The target is the bacterial endolytic peptidoglycan transglycosylase RlpA.

Target sequence: MSFLVACAAPNNQTDSAVEVTRTIYGAASWYGPKFQGQRTASGERFDKEKLTAAHPTLPFDTLVRVTNESNGKSVIVRINDRGPFAGKRIIDLSQRAAHIIGIMQSGVGPVKLDVLRETAI

Starting nanobody, numbered sequentially along the chain: EVQLQESGGGLVQAGGSLRLSCAASGSTSNIILMGWYRQAPGKQREVVAVILRDGYTKYVDSVKGRFTISRDNAKNTVYLQMNSLKPEDTAVYYCNVERGGGRYRREWGKGTLVTVSS

Predicted starting complex, target first:
């Protein structure tokens, strides 16, 4: 069988280049306005307009895709803080991230977290 | 839908520089991640760099300090400035975007070849 190899560029929708290493389900909430400008556990100051989040154990600078299970909206955030440590919440989002996935009004929502490969993105 | 048009590949000597461009058109307000990936002959495709909607960037270790991802919001264009190129950087480079929504969706460019000779 002869095969003429041309440009091998894929145009398909895949997740092969950004590997999901772990998937976690739980509730997300978001930072209230009093946290603006306070130092996070990473030392970075919290900025409600950045796409950041708190997680109890994930390494800082880990990228996480957060999907609101109620509406299917997603955002990718960077971990720069610690918590939450009690209850059913597994992640606290910046205001901008919460706005994007539509949990601002409810204050909390069911999410899927896809942890993206830490060293390869 | 988002359409991607890549440019800027070519042949360059080791130590040289290239700038890749990827113009995005269509429904660009829903893009949650933009990035550059590469595939060398006989190897699997790997991420090179990504940029989030708020401008945060992340790089694979092998290109840190040499490559810079950036974006021009007015042109809906993402760039990869590649400096201090090495033969091992030889690959087809692909632009990629991920859109948010009910179904996870990625759009890929057709790729642009970068060849680095010694």
């Amino acid at each position: 069988m002869s095969f003429l190899v041309a440009c091998a560029a894929p145009n398909n929708q895949t997740d092969s280049a950004v590997e999901v290493t772990r998937t976690i389900y739980g509730a997300a909430s978001w930072y209230g306005p009093k946290f603006q400008g306070q130092r996070t556990a990473s030392g970075e100051r919290f900025d409600k307009e950045k796409l950041t989040a708190a997680h109890p154990t994930l390494p800082f600078d880990t990228l996480v895709r957060v999907t609101n299970e109620s509406n299917g909206k997603s955002v990718i955030v960077r971990i720069n803080d610690r918590g939450p440590f009690a209850g059913k919440r597994i992640i606290d989002l910046s205001q901008r991230a919460a706005h994007i996935i539509g949990i601002m009004q409810s204050g909390v929502g069911p999410v899927k977290l896809d942890v993206l490969r830490e060293t390869a993105i | 839908e988002v359409q991607l048009q890549e440019s800027g590949g070519g042949l360059v000597q080791a130590g040289g520089s290239l700038r890749l461009s990827c113009a995005a058109s269509g429904s660009t307000s829903n893009i949650i991640l933009m990035g550059w990936y590469r595939q060398a002959p006989g190897k699997q495709r790997e991420v090179v760099a990504v940029i989030l909607r708020d401008g945060y960037t992340k790089y694979v270790d092998s290109v840190k300090g040499r490559f810079t991802i950036s974006r021009d919001n007015a042109k809906n264009t993402v760039y990869l400035q590649m400096n201090s190129l090495k033969p091992e950087d030889t690959a087809v480079y692909y632009c990629n975007v991920e859109r948010g929504g009910g179904r996870y969706r990625r759009e890929w460019g057709k790729g642009t070849l970068v060849t680095v000779s010694s």

The structures here are computed rather than measured, so every effect on binding is a prediction.

## Mutant 1: position 53

The predicted effect of p.Arg53Trp on target engagement is a large drop from the template, which is the best design so far and initially the starting nanobody. In CDR2, Arg53 rests against target Ile100, close to the like charge of target Arg96. Tryptophan removes that charge but leaves no reliable binding pose, perhaps because its rigid ring fits poorly beside this helix.

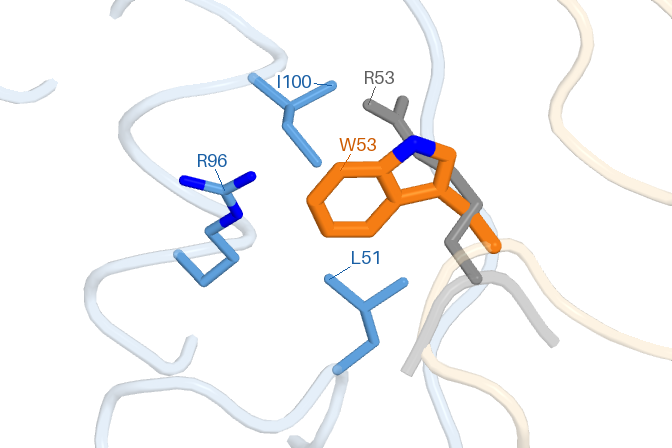
Close-up of p.Arg53Trp near target Leu51, Arg96 and Ile100, with the old side chain gray, the new one orange and target residues blue. Dashes in these pictures mark polar contacts in a single prediction; the text follows the consensus of the predictions, so the two can differ.

## Mutant 2: positions 32 and 101

In terms of predicted binding, p.Ile32Leu + p.Gly101Tyr is a big step backward. Ile32 in CDR1 lies across the target strand at Ser74, Val75 and Ile76, while Gly101 in CDR3 only grazes target Gly72. The mutant cannot be placed with confidence, and neither substitution can be singled out.

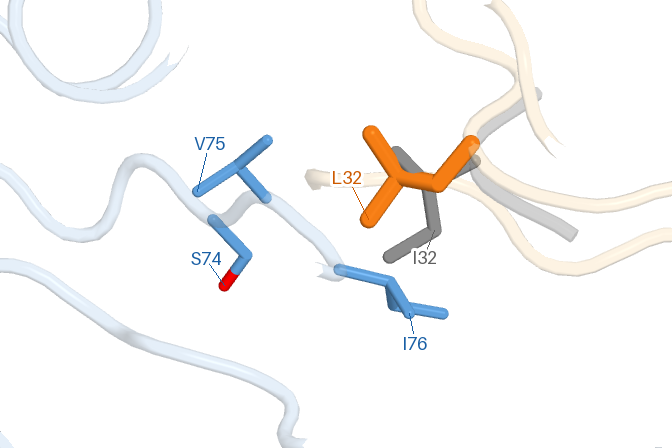
The p.Ile32Leu substitution beside target Ser74, Val75 and Ile76.

## Mutant 3: position 56

The p.Tyr56His change seems to hurt modeled binding badly. Tyr56 in CDR2 sits against target Leu63 and Arg78, whereas histidine gives no dependable pose. Its smaller, more polar ring is probably a poorer cover for the leucine.

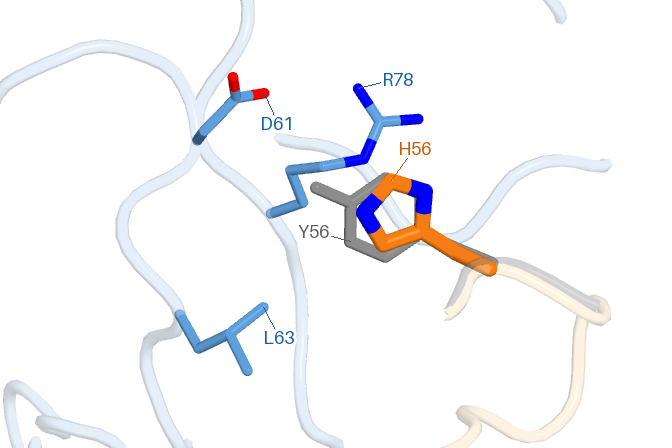
Position 56 with p.Tyr56His, near target Asp61, Leu63 and Arg78.

## Mutant 4: position 98

With p.Glu98Asn, predicted engagement falls far below the template. Glu98 in CDR3 forms a salt bridge with target Arg65. Asparagine is shorter and neutral, so losing that pairing may be why no convincing complex emerges.

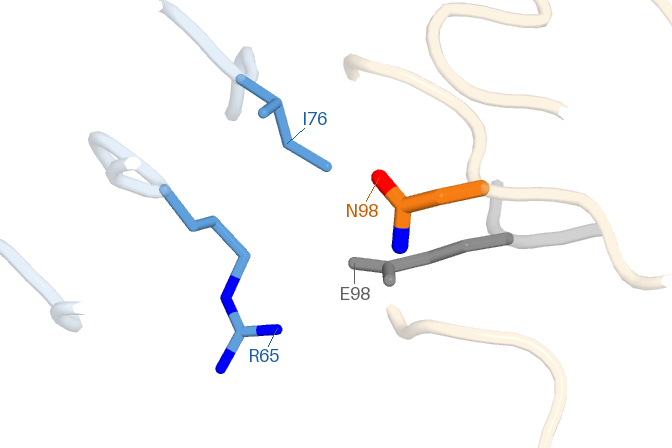
The p.Glu98Asn substitution with target Arg65 and Ile76.

## Mutant 5: position 50

For predicted binding, p.Val50Ser is a major setback. Val50 in CDR2 touches Ile121 at the target's C terminus, and with serine the pose becomes uncertain. A small polar group is likely a poor replacement in this hydrophobic contact.

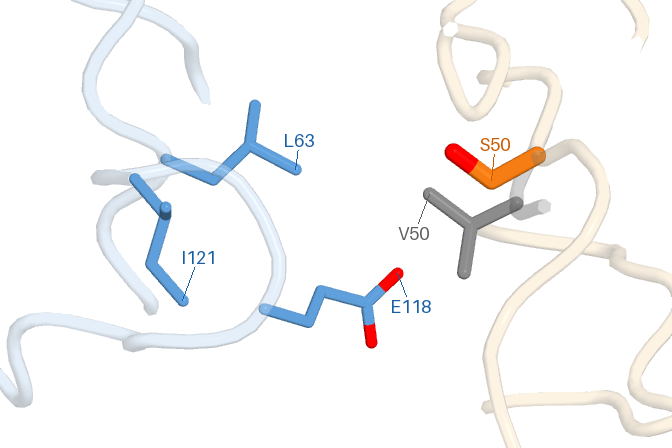
View of p.Val50Ser with target Leu63, Glu118 and Ile121.

## Mutant 6: position 106

The p.Arg106Asn change seems to help modeled binding greatly. Arg106 in CDR3 sits near target Arg65, putting two positive charges together. Asparagine instead hydrogen bonds to the backbone of target Asp15, and binder Tyr104 picks up a contact with target Gln13. Replacing repulsion with a compact hydrogen-bonding group plausibly explains the gain. This mutant becomes the template.

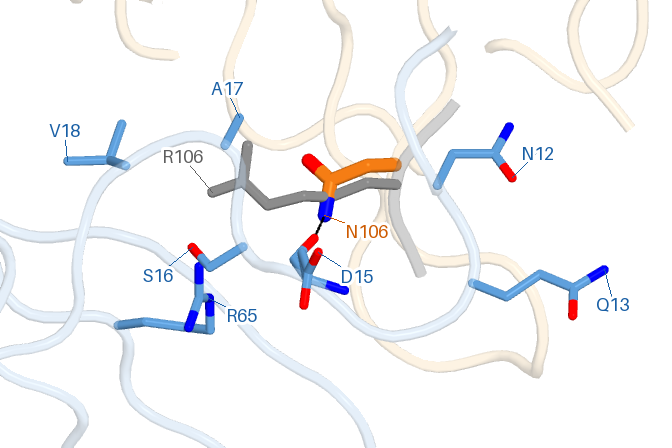
Close-up of p.Arg106Asn with target Asp15, Ser16, Ala17 and Arg65.

## Mutant 7: position 52

With p.Leu52Ile, predicted engagement improves over the template. Both side chains at this CDR2 position nestle against target Leu63 and Ile76, and the contact between binder Tyr104 and target Gln13 disappears. Isoleucine's branching may suit this hydrophobic patch, though the contacts alone do not explain the gain. The substitution is carried forward.

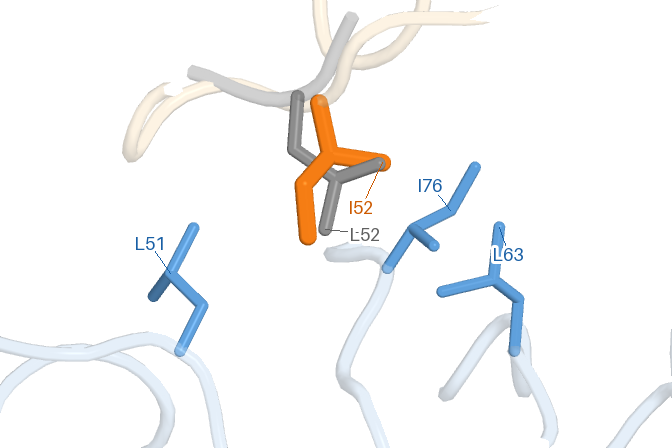
The p.Leu52Ile substitution near target Leu51, Leu63 and Ile76.

## Mutant 8: positions 59 and 101

In terms of predicted binding, p.Tyr59Ser + p.Gly101Glu is an improvement. Position 59 in CDR2 only brushes target Thr119 and Ala120, before and after. Glu101 reaches target Lys73, where glycine merely skimmed target Gly72, while binder Asn106 gives up contacts with target Ser16 and Ala17. The added packing may help, but credit cannot be divided between the substitutions. Both join the template.

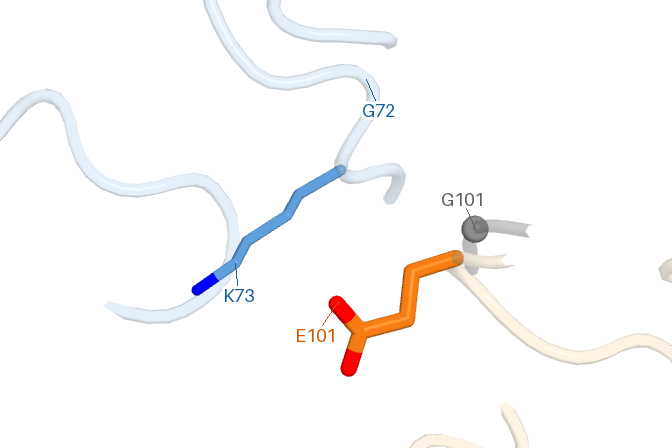
View of p.Gly101Glu beside target Gly72 and Lys73.

## Mutant 9: position 100

The p.Gly100Asp change seems to hurt modeled binding. Gly100 in CDR3 makes a backbone-to-backbone hydrogen bond with target Ser74. Aspartate also bonds to that backbone and touches target Lys73, but the pose shifts. Binder Arg105 loses its hydrogen bonds to target Gly72 and Ser74, and binder Ile32 leaves target Val75. A side chain here apparently costs the neighbors more than it adds.

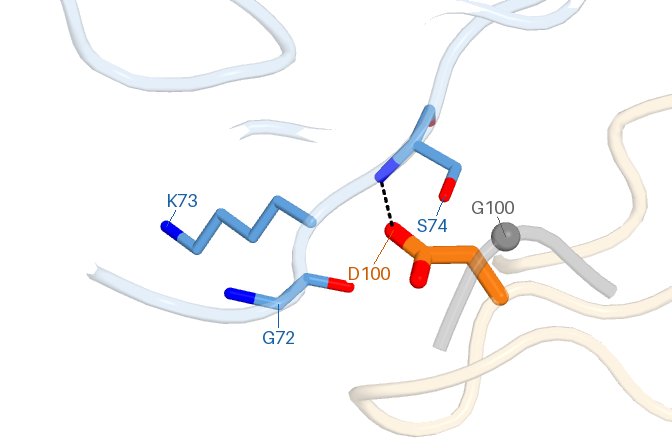
Position 100 with p.Gly100Asp, against target Gly72, Lys73 and Ser74.

## Mutant 10: position 101

Predicted engagement with p.Glu101Thr is comparable to the template. Threonine leans on target Lys73 just as glutamate does, which suggests that a negative charge is not essential here. The template keeps Glu101.

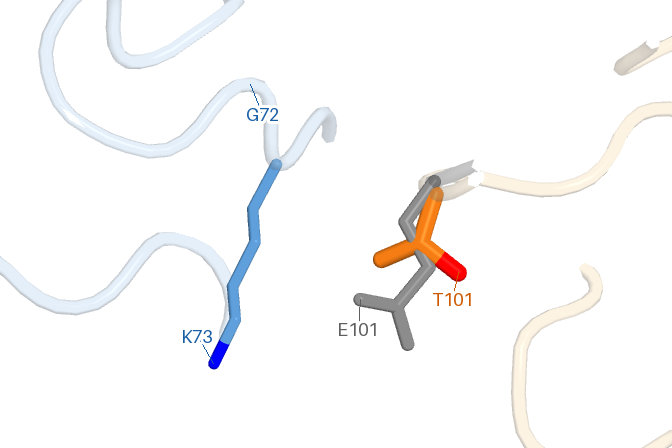
The p.Glu101Thr substitution near target Gly72 and Lys73.

## Mutant 11: position 98

For predicted binding, p.Glu98Tyr is a large step backward. Tyrosine cannot reproduce the salt bridge to target Arg65, and no trustworthy pose remains. Both a small and a large neutral replacement now fare badly, which points to the charge as the useful feature.

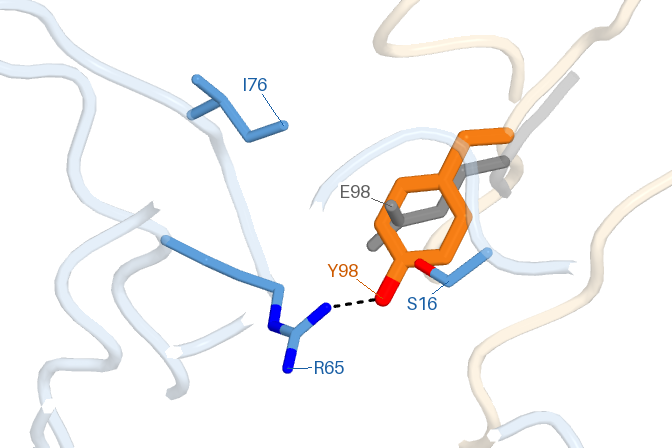
Close-up of p.Glu98Tyr with target Ser16, Arg65 and Ile76.

## Mutant 12: position 56

The p.Tyr56Phe change seems to do next to nothing to modeled binding. Phenylalanine retains the contacts with target Leu63 and Arg78 and also touches target Asp61. Read alongside the histidine mutant, this suggests that the hydrophobic ring matters and the hydroxyl is dispensable. Tyr56 stays in the template.

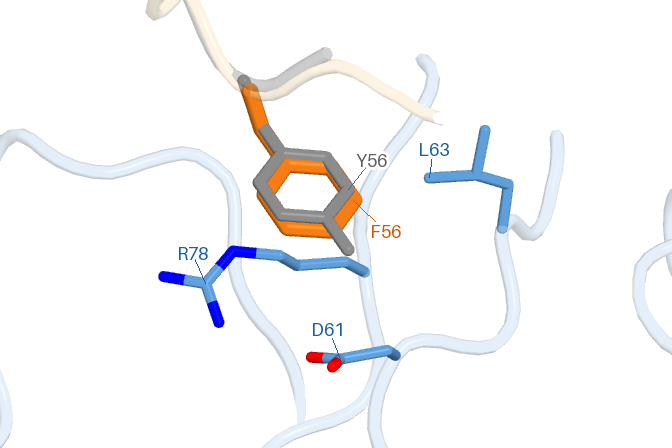
View of p.Tyr56Phe with target Asp61, Leu63 and Arg78.

## Mutant 13: positions 96 and 101

With p.Asn96Met + p.Glu101Tyr, predicted engagement is reduced. Both CDR3 positions keep their partners, Met96 meeting target Ala17 and Tyr101 meeting target Lys73. The binder's framework Tyr37 trades packing against target Val18 for a hydrogen bond to the Ala17 backbone, and binder Leu33 and Asn106 gain contacts with the same loop. These rearrangements do not clearly explain the decline or implicate either substitution.

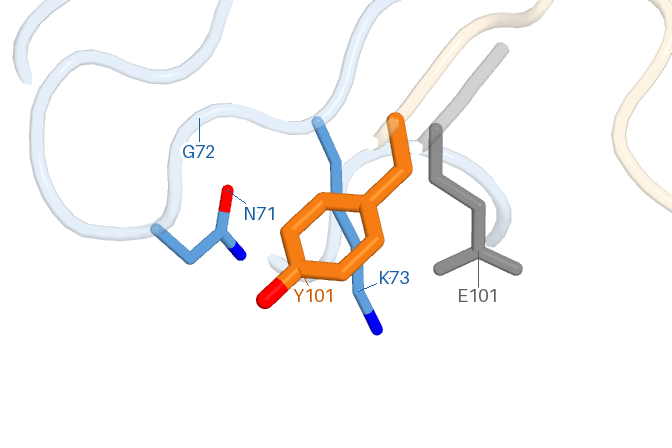
The p.Glu101Tyr substitution beside target Asn71, Gly72 and Lys73.

## Mutant 14: positions 33 and 106

In terms of predicted binding, p.Leu33Phe + p.Asn106Trp is far behind the template. Phe33 in CDR1 keeps leucine's contact with target Ile76 and adds target Val18, which binder Tyr37 loses. Trp106 lies against target Ser16 and Arg65 but lacks asparagine's hydrogen bond to target Asp15. That missing bond or crowding by either ring could be responsible.

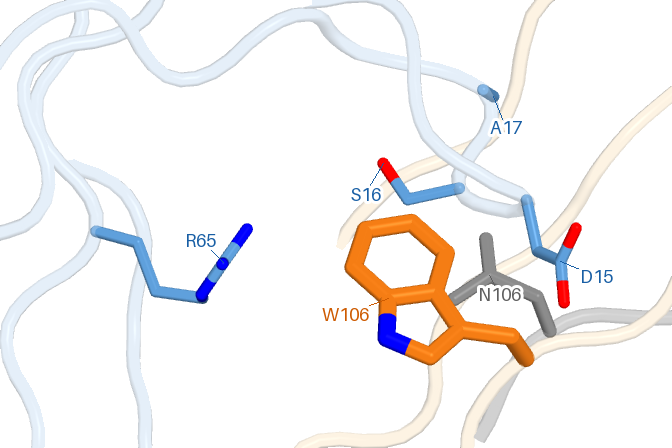
Close-up of p.Asn106Trp with target Asp15, Ser16, Ala17 and Arg65.

## Mutant 15: positions 32 and 100

The p.Ile32Val + p.Gly100Asp pair seems to hurt modeled binding severely. The shorter valine hardly reaches target Ser74 and Ile76 and no longer meets target Val75. Asp100 again contacts target Lys73 and Ser74 while binder Arg105 loses both hydrogen bonds. The drop exceeds that of p.Gly100Asp alone, so thinner packing at position 32 probably adds to the damage.

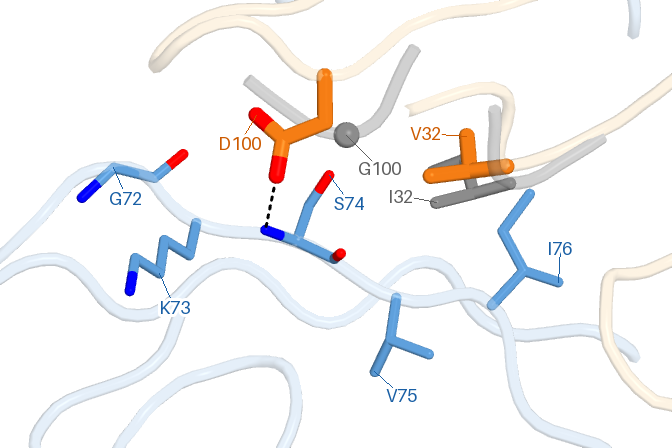
View of p.Ile32Val + p.Gly100Asp along target Gly72 through Ile76.

## Mutant 16: positions 56 and 100

With p.Tyr56Trp + p.Gly100Asp, predicted engagement is greatly reduced. Trp56 keeps tyrosine's partners and adds target Asp61. Asp100 brings its usual losses at binder Arg105 and Ile32, despite new contacts from binder Tyr104 and Asn106. Since this is worse than p.Gly100Asp alone, tryptophan may be too bulky, at least in this combination.

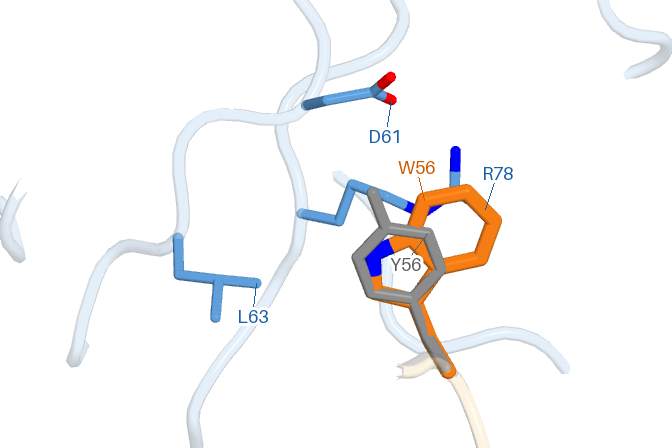
The p.Tyr56Trp substitution near target Asp61, Leu63 and Arg78.

## Mutant 17: position 32

For predicted binding, p.Ile32Leu is a step backward. Leucine keeps target Ser74 and Ile76 but exchanges target Val75 for target Arg65. The two isomers are similarly hydrophobic, so isoleucine's shape appears to fit this strand better.

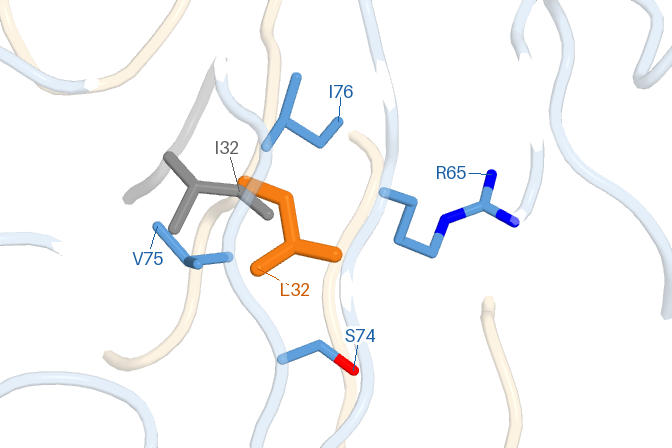
Close-up of p.Ile32Leu with target Arg65, Ser74, Val75 and Ile76.

## What the predictions favor

The best design is mutant 8, carrying p.Leu52Ile + p.Tyr59Ser + p.Gly101Glu + p.Arg106Asn. It has a confidently modeled interface and is predicted to bind far better than the starting nanobody.

Final sequence: EVQLQESGGGLVQAGGSLRLSCAASGSTSNIILMGWYRQAPGKQREVVAVIIRDGYTKSVDSVKGRFTISRDNAKNTVYLQMNSLKPEDTAVYYCNVERGEGRYRNEWGKGTLVTVSS

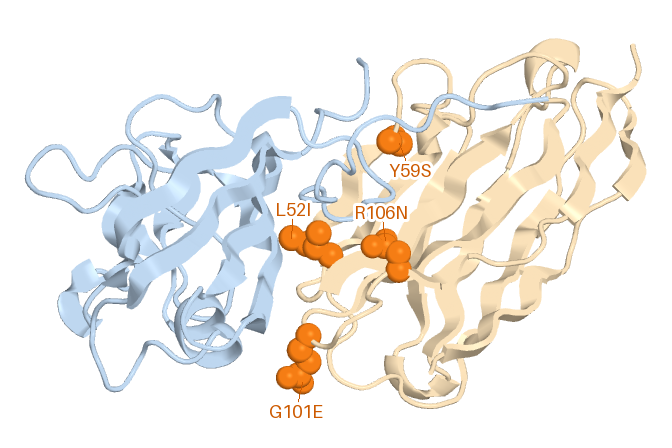
The whole final complex, with the target pale blue, the binder pale orange and side chains that differ from the start as orange spheres.

The predictions favor well-fitted hydrophobic side chains over the target strands carrying Leu63, Val75 and Ile76: isoleucine at binder positions 32 and 52, and tyrosine or phenylalanine at 56. Around target Arg65, they favor glutamate at binder position 98 for the salt bridge, and neutral asparagine at 106, which bonds to the target's Asp15 backbone. Glycine at binder position 100 appears to let Arg105 hold target Gly72 and Ser74, while position 101 accepts glutamate or threonine against target Lys73.

Binder Val50 and Arg53 are best left in place, although each is tested against only one alternative. The models argue against neutralizing position 98, a positive charge at 106, aspartate at 100, and more polar replacements at 50 or 56. Bulk also calls for caution: every mutant that introduces tryptophan is predicted to bind much worse, though most of those carry a second substitution.